Designing a minibinder against a Rhizobium DUF2793 protein

The target is a DUF2793 domain-containing protein from Rhizobium, possibly just one domain of it. Its binding site spans several strands and adjoining loops, with aromatic, aliphatic and proline side chains among polar ones.

Target sequence: MALPAFTVTCGYAGSSAARYASHSLLGRLVWQEAPSTGVASTNSAPDINDASGAAIFRARATADSWLSYGKSANSAGTIRVPIPANTDVDVYPEPGDKFMWQAA

Starting binder, 75 residues: SDEDELANFTEPDQDLIRRVLAIVERRRAERGGGDPQINADIAVVRLMLRLAKDPANRKNFALQLEQIFRRYARQ

Folding the sequences together gives this model.
Amino acid sequence: MALPAFTVTCGYAGSSAARYASHSLLGRLVWQEAPSTGVASTNSAPDINDASGAAIFRARATADSWLSYGKSANSAGTIRVPIPANTDVDVYPEPGDKFMWQAA
Amino acid sequence: SDEDELANFTEPDQDLIRRVLAIVERRRAERGGGDPQINADIAVVRLMLRLAKDPANRKNFALQLEQIFRRYARQ
């Protein structure tokens, strides 16, 4: 089975780990979503958790891609993160943010 | 090359990119070169350099470079 073109796994870094600390796995997974290109995600970043902190979007793409995220994930692509193919890239949303992606 | 791709940016942005690569590469060396998150950040910066050949893409990178720099400078 082929991997989806673009996937975000949303989770927390861990109970007490700094949000920006290097970590190989997300500590608590909340959701995973692989929408079609140009389609805003149906899931959004969860609320900050007192024990686990703020959530992380971990993005992975099969080809070089653009990721956008925010309350309006299609904000004209003004703020977009390049996601290298086959690389897990963490970004740090606010509660309620959704994501969208496009091929680069 | 990196130098050719850097030429696509203004001098202040070139300085920012050099500082980002320097701090991230130093941290990678300190941790033995195998940390996947550090390697991912380097790959992101290098993709930015390749994408900057298209002038339309150059506007997108300053905030992300600052976020990468802050991730390593806070430690």

The binder's third helix lies against target Asp64, Pro82, Ile83, Pro84 and Val89, its fourth reaches target Arg80 and Val81, and both meet target Trp66. All structures and binding outcomes here are computed, with no experiment behind them. Each candidate makes one or more swaps in the reference, meaning the best binder so far, and is compared with it.

Does swapping Leu6 to Val, Val44 to Thr and Leu63 to Pro weaken or strengthen binding? It weakens predicted binding, so the starting design remains the reference. Binder Val44, in the third helix, rests against target Pro82, Pro84 and Val89, while the more polar Thr keeps only Pro84. Position 6 makes no lasting contact, and Leu63 only grazes target Ile79, but proline may distort the fourth helix, where Gln64 loses its hydrogen bond to the target backbone. No single swap can be blamed.

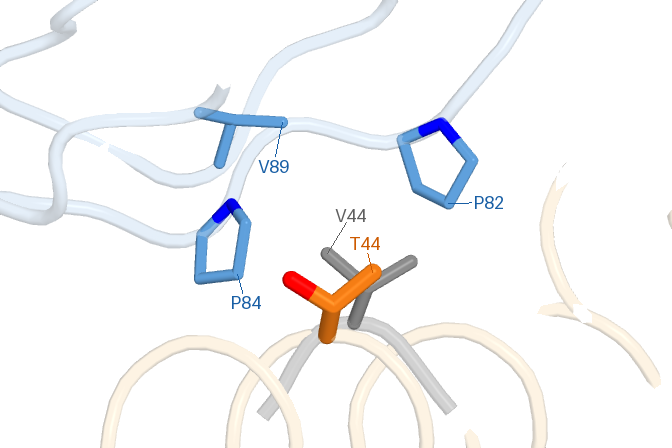
Binder Val44 to Thr, with the old side chain gray, the new one orange, and target Pro82, Pro84 and Val89 blue. Each close-up shows one of several predicted models, with close polar atoms joined by dashes; the description keeps to bonds found in a majority of the models.

Would the Arg71 to Ile variant be a stronger or a weaker binder? Neither; it is predicted to be equivalent, and the reference stays. This fourth-helix arginine only brushes target Tyr20 and Tyr92, so little seems to be lost when Ile makes no lasting contact.

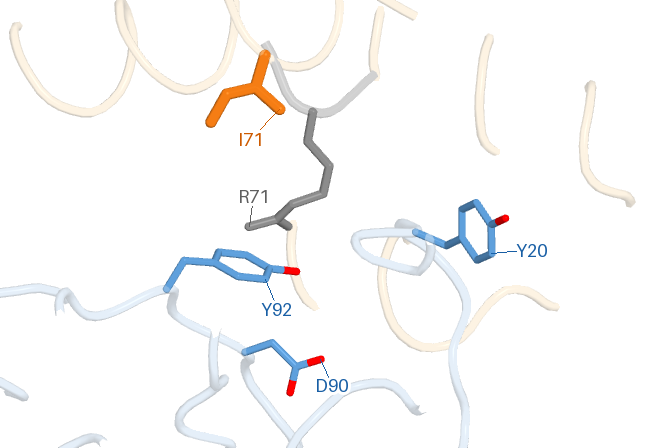
Binder Arg71 to Ile, near target Tyr20, Asp90 and Tyr92.

Is Asn60 to Phe expected to increase affinity for the target? Yes, an increase is expected, and this candidate becomes the reference. Asn60, in the fourth helix, hardly reaches the target, whereas Phe lies against target Trp66 and Arg80. An aromatic ring suits the flat faces of tryptophan and arginine, which probably outweighs the loss of binder Gln64's hydrogen bond to the target backbone. Binder Arg71 also gains a hydrogen bond to target Tyr92.

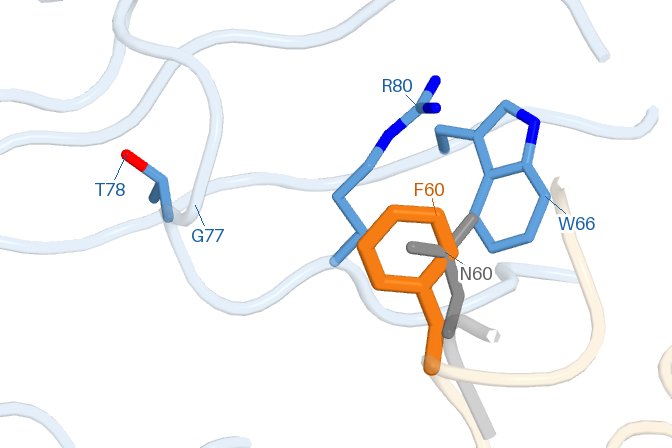
Binder Asn60 to Phe, near target Trp66, Gly77, Thr78 and Arg80.

What consequence does Gln64 to His have for binding? Essentially none in the prediction, so Gln stays. Both side chains rest on target Val81 from the fourth helix, suggesting that either can supply this contact.

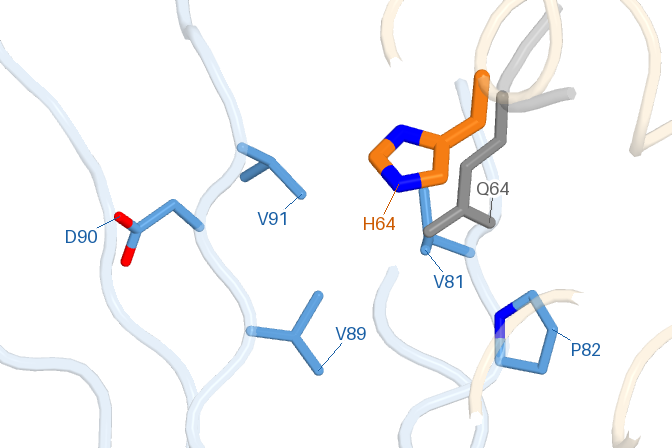
Binder Gln64 to His, near target Val81, Pro82 and Val89.

Does Phe60 to Leu do anything to binding at all? Yes, it weakens modelled binding, and Phe is kept. Leu still touches target Trp66 and Arg80, so hydrophobic contact alone seems a poor substitute for a broad, flat ring. Elsewhere, binder Asn57 gains a hydrogen bond to target Arg80, while binder Arg71 loses its bond to target Tyr92.

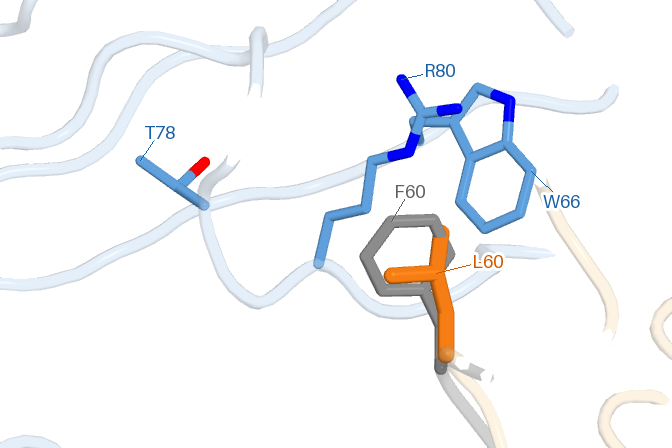
Binder Phe60 to Leu, near target Trp66, Thr78 and Arg80.

Does Asn57 to Trp weaken or strengthen binding? It greatly weakens predicted binding, and the reference stands. Asn57 sits early in the fourth helix against target Trp66. With Trp there, the binder cannot be placed reliably on the target, perhaps because the spot has no room for so large a ring.

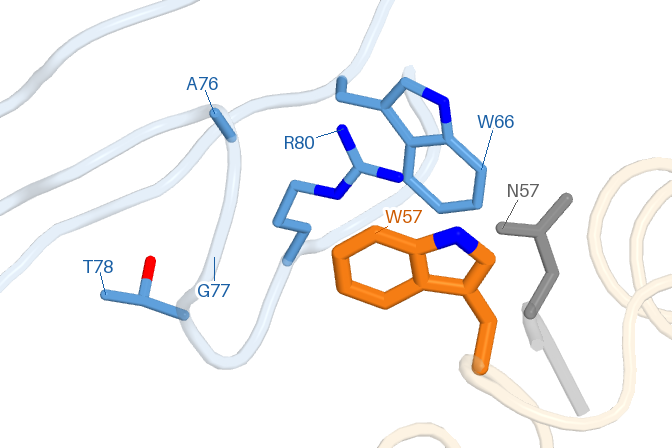
Binder Asn57 to Trp, with target Trp66, Thr78 and Arg80.

Would a variant with Glu25 to Arg, Val44 to Gln and Gln67 to Arg be a stronger or a weaker binder? Stronger, by prediction, and all three swaps enter the reference. Gln44 keeps valine's contacts with target Pro84 and Val89, and its amide adds a hydrogen bond to the backbone of target Pro82. In the fourth helix, the longer Arg67 settles against target Tyr92, which Gln only skimmed. Position 25, in the second helix, stays off the target. The new contacts plausibly explain the gain, but the swaps' shares cannot be separated.

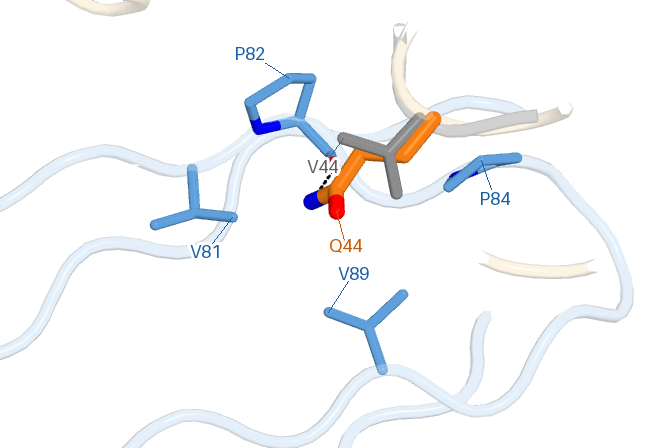
Binder Val44 to Gln, near target Val81, Pro82, Pro84 and Val89.

Is Asp2 to Glu expected to increase affinity? Yes, an increase is expected, and Glu2 joins the reference. Neither side chain holds a contact with the target from this first-helix position, so the contacts do not explain the gain.

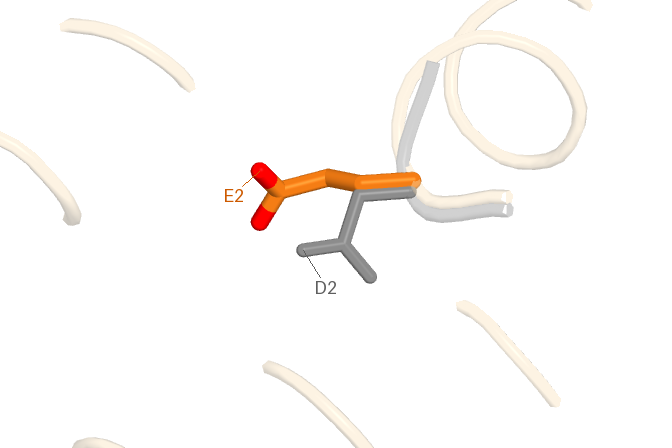
Binder Asp2 to Glu, with no target residue close enough to draw.

What consequence do Arg31 to Gly, Leu51 to Asn and Asn57 to Ile have together? Computed binding becomes much weaker, and none is kept. Binder Leu51, in the third helix, and Asn57 both touch target Trp66 in the reference, while the candidate has no dependable bound arrangement. Disturbing both neighbours of that ring is a likely cause, though glycine might also loosen the second helix, where Arg31 has no regular target contact.

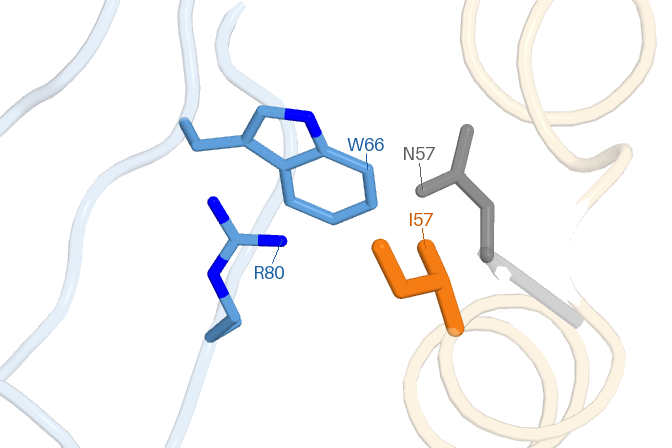
Binder Asn57 to Ile, overlaid on the reference's pose, with target Trp66 and Arg80.

Does combining Thr10 to Val, Phe60 to Asp and Arg67 to Gln do anything to binding? Yes, it weakens predicted binding, leaving the reference as it is. The small, charged Asp60 gives up the ring's contacts with target Trp66 and Arg80. Gln67 lacks the hydrogen bond that Arg67 makes to target Tyr69 in the current reference. Loop position 10 stays off the target, so either or both of these losses may be responsible.

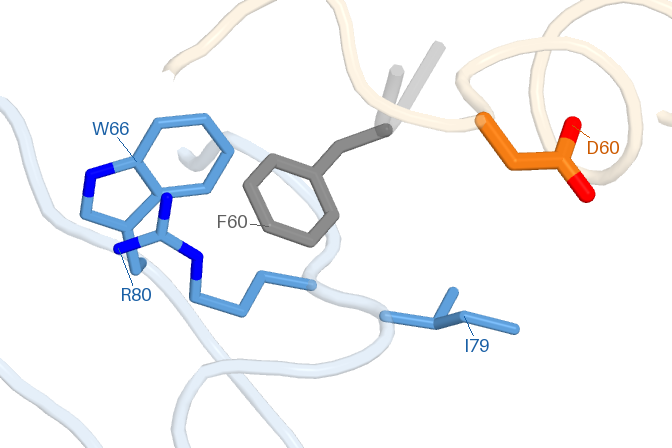
Binder Phe60 to Asp, near target Trp66, Ile79 and Arg80.

Do Asp35 to Lys, Leu51 to Val and Gln75 to Arg weaken or strengthen binding? They sharply weaken modelled binding and are dropped. In the binder's loops, position 35 loses a faint touch on target Ser22, and position 75 remains free. Val51 still meets target Trp66, so the contacts do not explain so large a fall. Valine's shorter reach and poorer fit in helices may matter, as may the added positive charge.

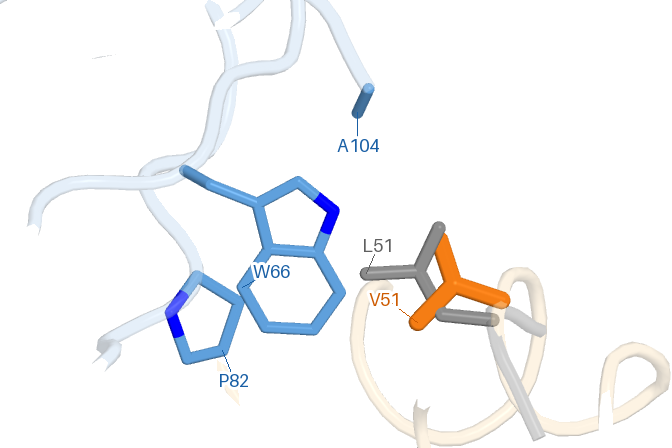
Binder Leu51 to Val, near target Trp66, Pro82 and Ala104.

Would the Asn57 to Arg variant be a stronger or a weaker binder? Far weaker, the prediction says, so Asn stays. Asn nestles against target Trp66, but with Arg no trustworthy complex emerges. Since the chemically different Trp behaves the same way, size is a plausible common cause.

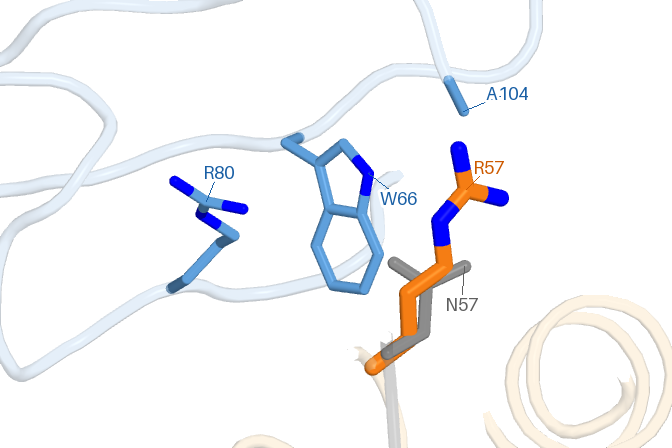
Binder Asn57 to Arg, with target Trp66, Arg80 and Ala104.

Are Arg25 to Glu, Gln44 to Val and Arg67 to Gln expected to increase affinity? No; a decrease is expected, and the reference holds. Val44 covers target Pro82, Pro84 and Val89, but its side chain cannot hydrogen bond to the backbone, and position 67 loses its bond to target Tyr69. Undoing the earlier trio supports its value as a set, without showing which member matters most.

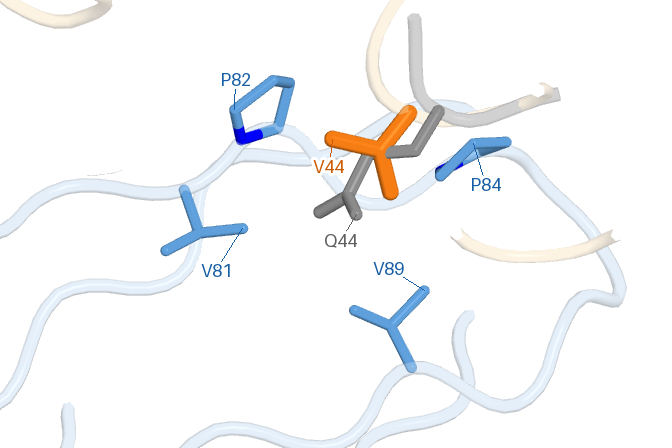
Binder Gln44 to Val, near target Val81, Pro82, Pro84 and Val89.

What consequence does Leu47 to Ile have for binding? Predicted binding becomes much weaker, so Leu is retained. From the third helix, Leu47 fits against target Asp64, Pro82, Ile83 and Pro84. Ile loses target Ile83, and binder Phe61 comes away from target Pro82, although binder Gln44 and Phe60 pick up contacts. As Leu and Ile are equal in size, the position of the branch probably spoils a close fit.

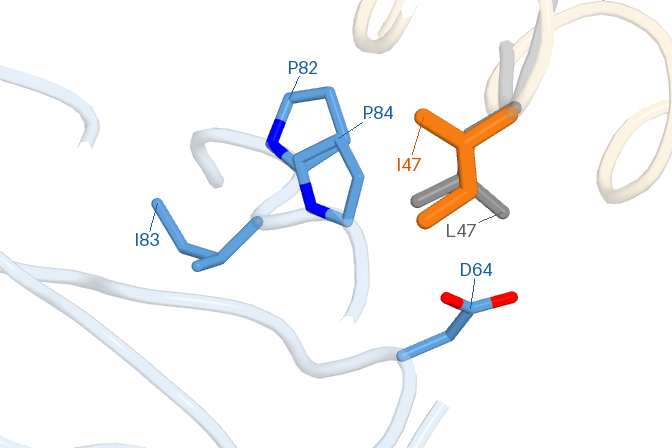
Binder Leu47 to Ile, near target Asp64, Pro82, Ile83 and Pro84.

Do Asp35 to Ala, Phe61 to Leu and Gln75 to Ile do anything to binding? Yes, they weaken computed binding and are not carried forward. Phe61, in the fourth helix, bridges target Trp66 and Pro82, whereas Leu reaches only Trp66. Positions 35 and 75 have little or no target contact, so the lost ring is the likeliest cause, though it is not tested alone.

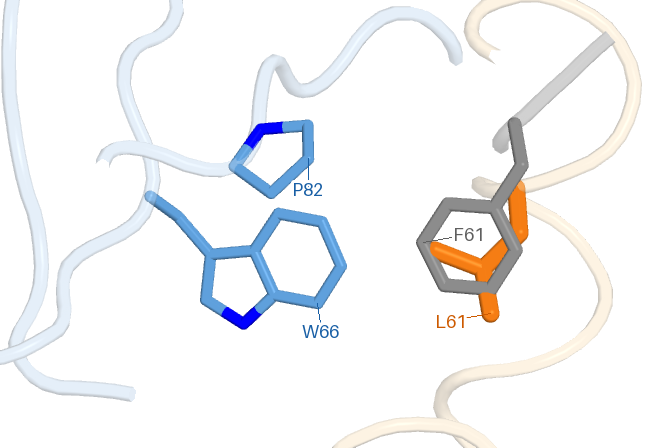
Binder Phe61 to Leu, near target Trp66 and Pro82.

Does Gln37 to Arg weaken or strengthen binding? Neither; predicted binding is about steady, and Gln stays. At the start of the third helix, Gln37 touches target Ser22. Arg instead leans on and hydrogen bonds to target His23, but it also approaches the positive charge of target Arg58, which may cancel the benefit.

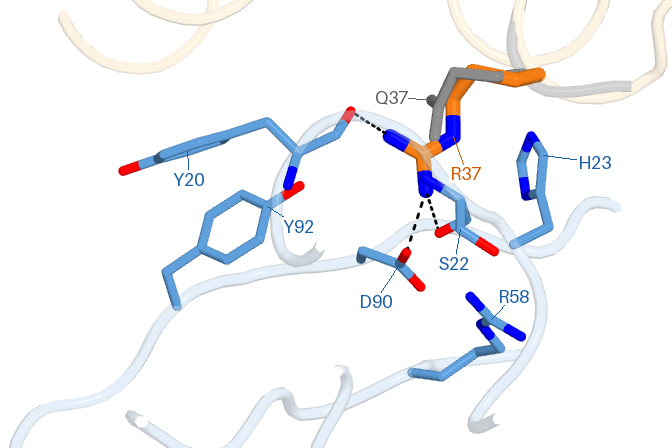
Binder Gln37 to Arg, near target Ser22, His23, Arg58 and Asp90.

The best design overall carries Asp2 to Glu, Glu25 to Arg, Val44 to Gln, Asn60 to Phe and Gln67 to Arg. It is predicted to bind far better than the starting design, and its interface is modelled with confidence.

Final sequence: SEEDELANFTEPDQDLIRRVLAIVRRRRAERGGGDPQINADIAQVRLMLRLAKDPANRKFFALQLERIFRRYARQ

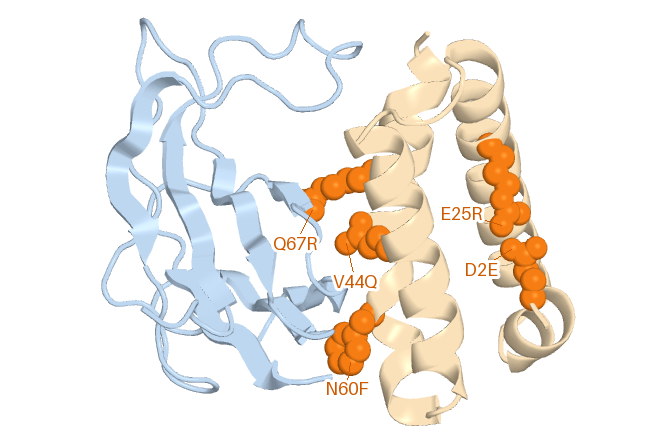
The whole final complex, with the target pale blue, the binder pale orange, and side chains that differ from the start as orange spheres.

The predictions favor a binder whose third and fourth helices fit closely around target Trp66 and the stretch from Pro82 to Pro84. That means Leu at binder position 47 against the prolines, Leu at 51 and a compact Asn at 57 beside the tryptophan, and aromatic rings at 60 and 61 linking it to target Arg80 and Pro82. Single swaps support the choices at 47, 57 and 60, while those at 51 and 61 rest on combined swaps.

Around this core, the predictions favor long polar side chains, with binder Gln44 bonding to the backbone of target Pro82 and binder Arg67 to target Tyr69, a pair whose gain is seen only together with Arg25. Binder Arg50 keeps a salt bridge to target Asp64 but is never varied, and Glu2 is preferred for no visible reason. Positions 37, 64 and 71 tolerate the swaps tried. The changes to avoid are bulk at 57, branching next to the backbone at 47, loss of the ring at 60 and, less certainly, smaller side chains at 51 or 61 and proline within the fourth helix.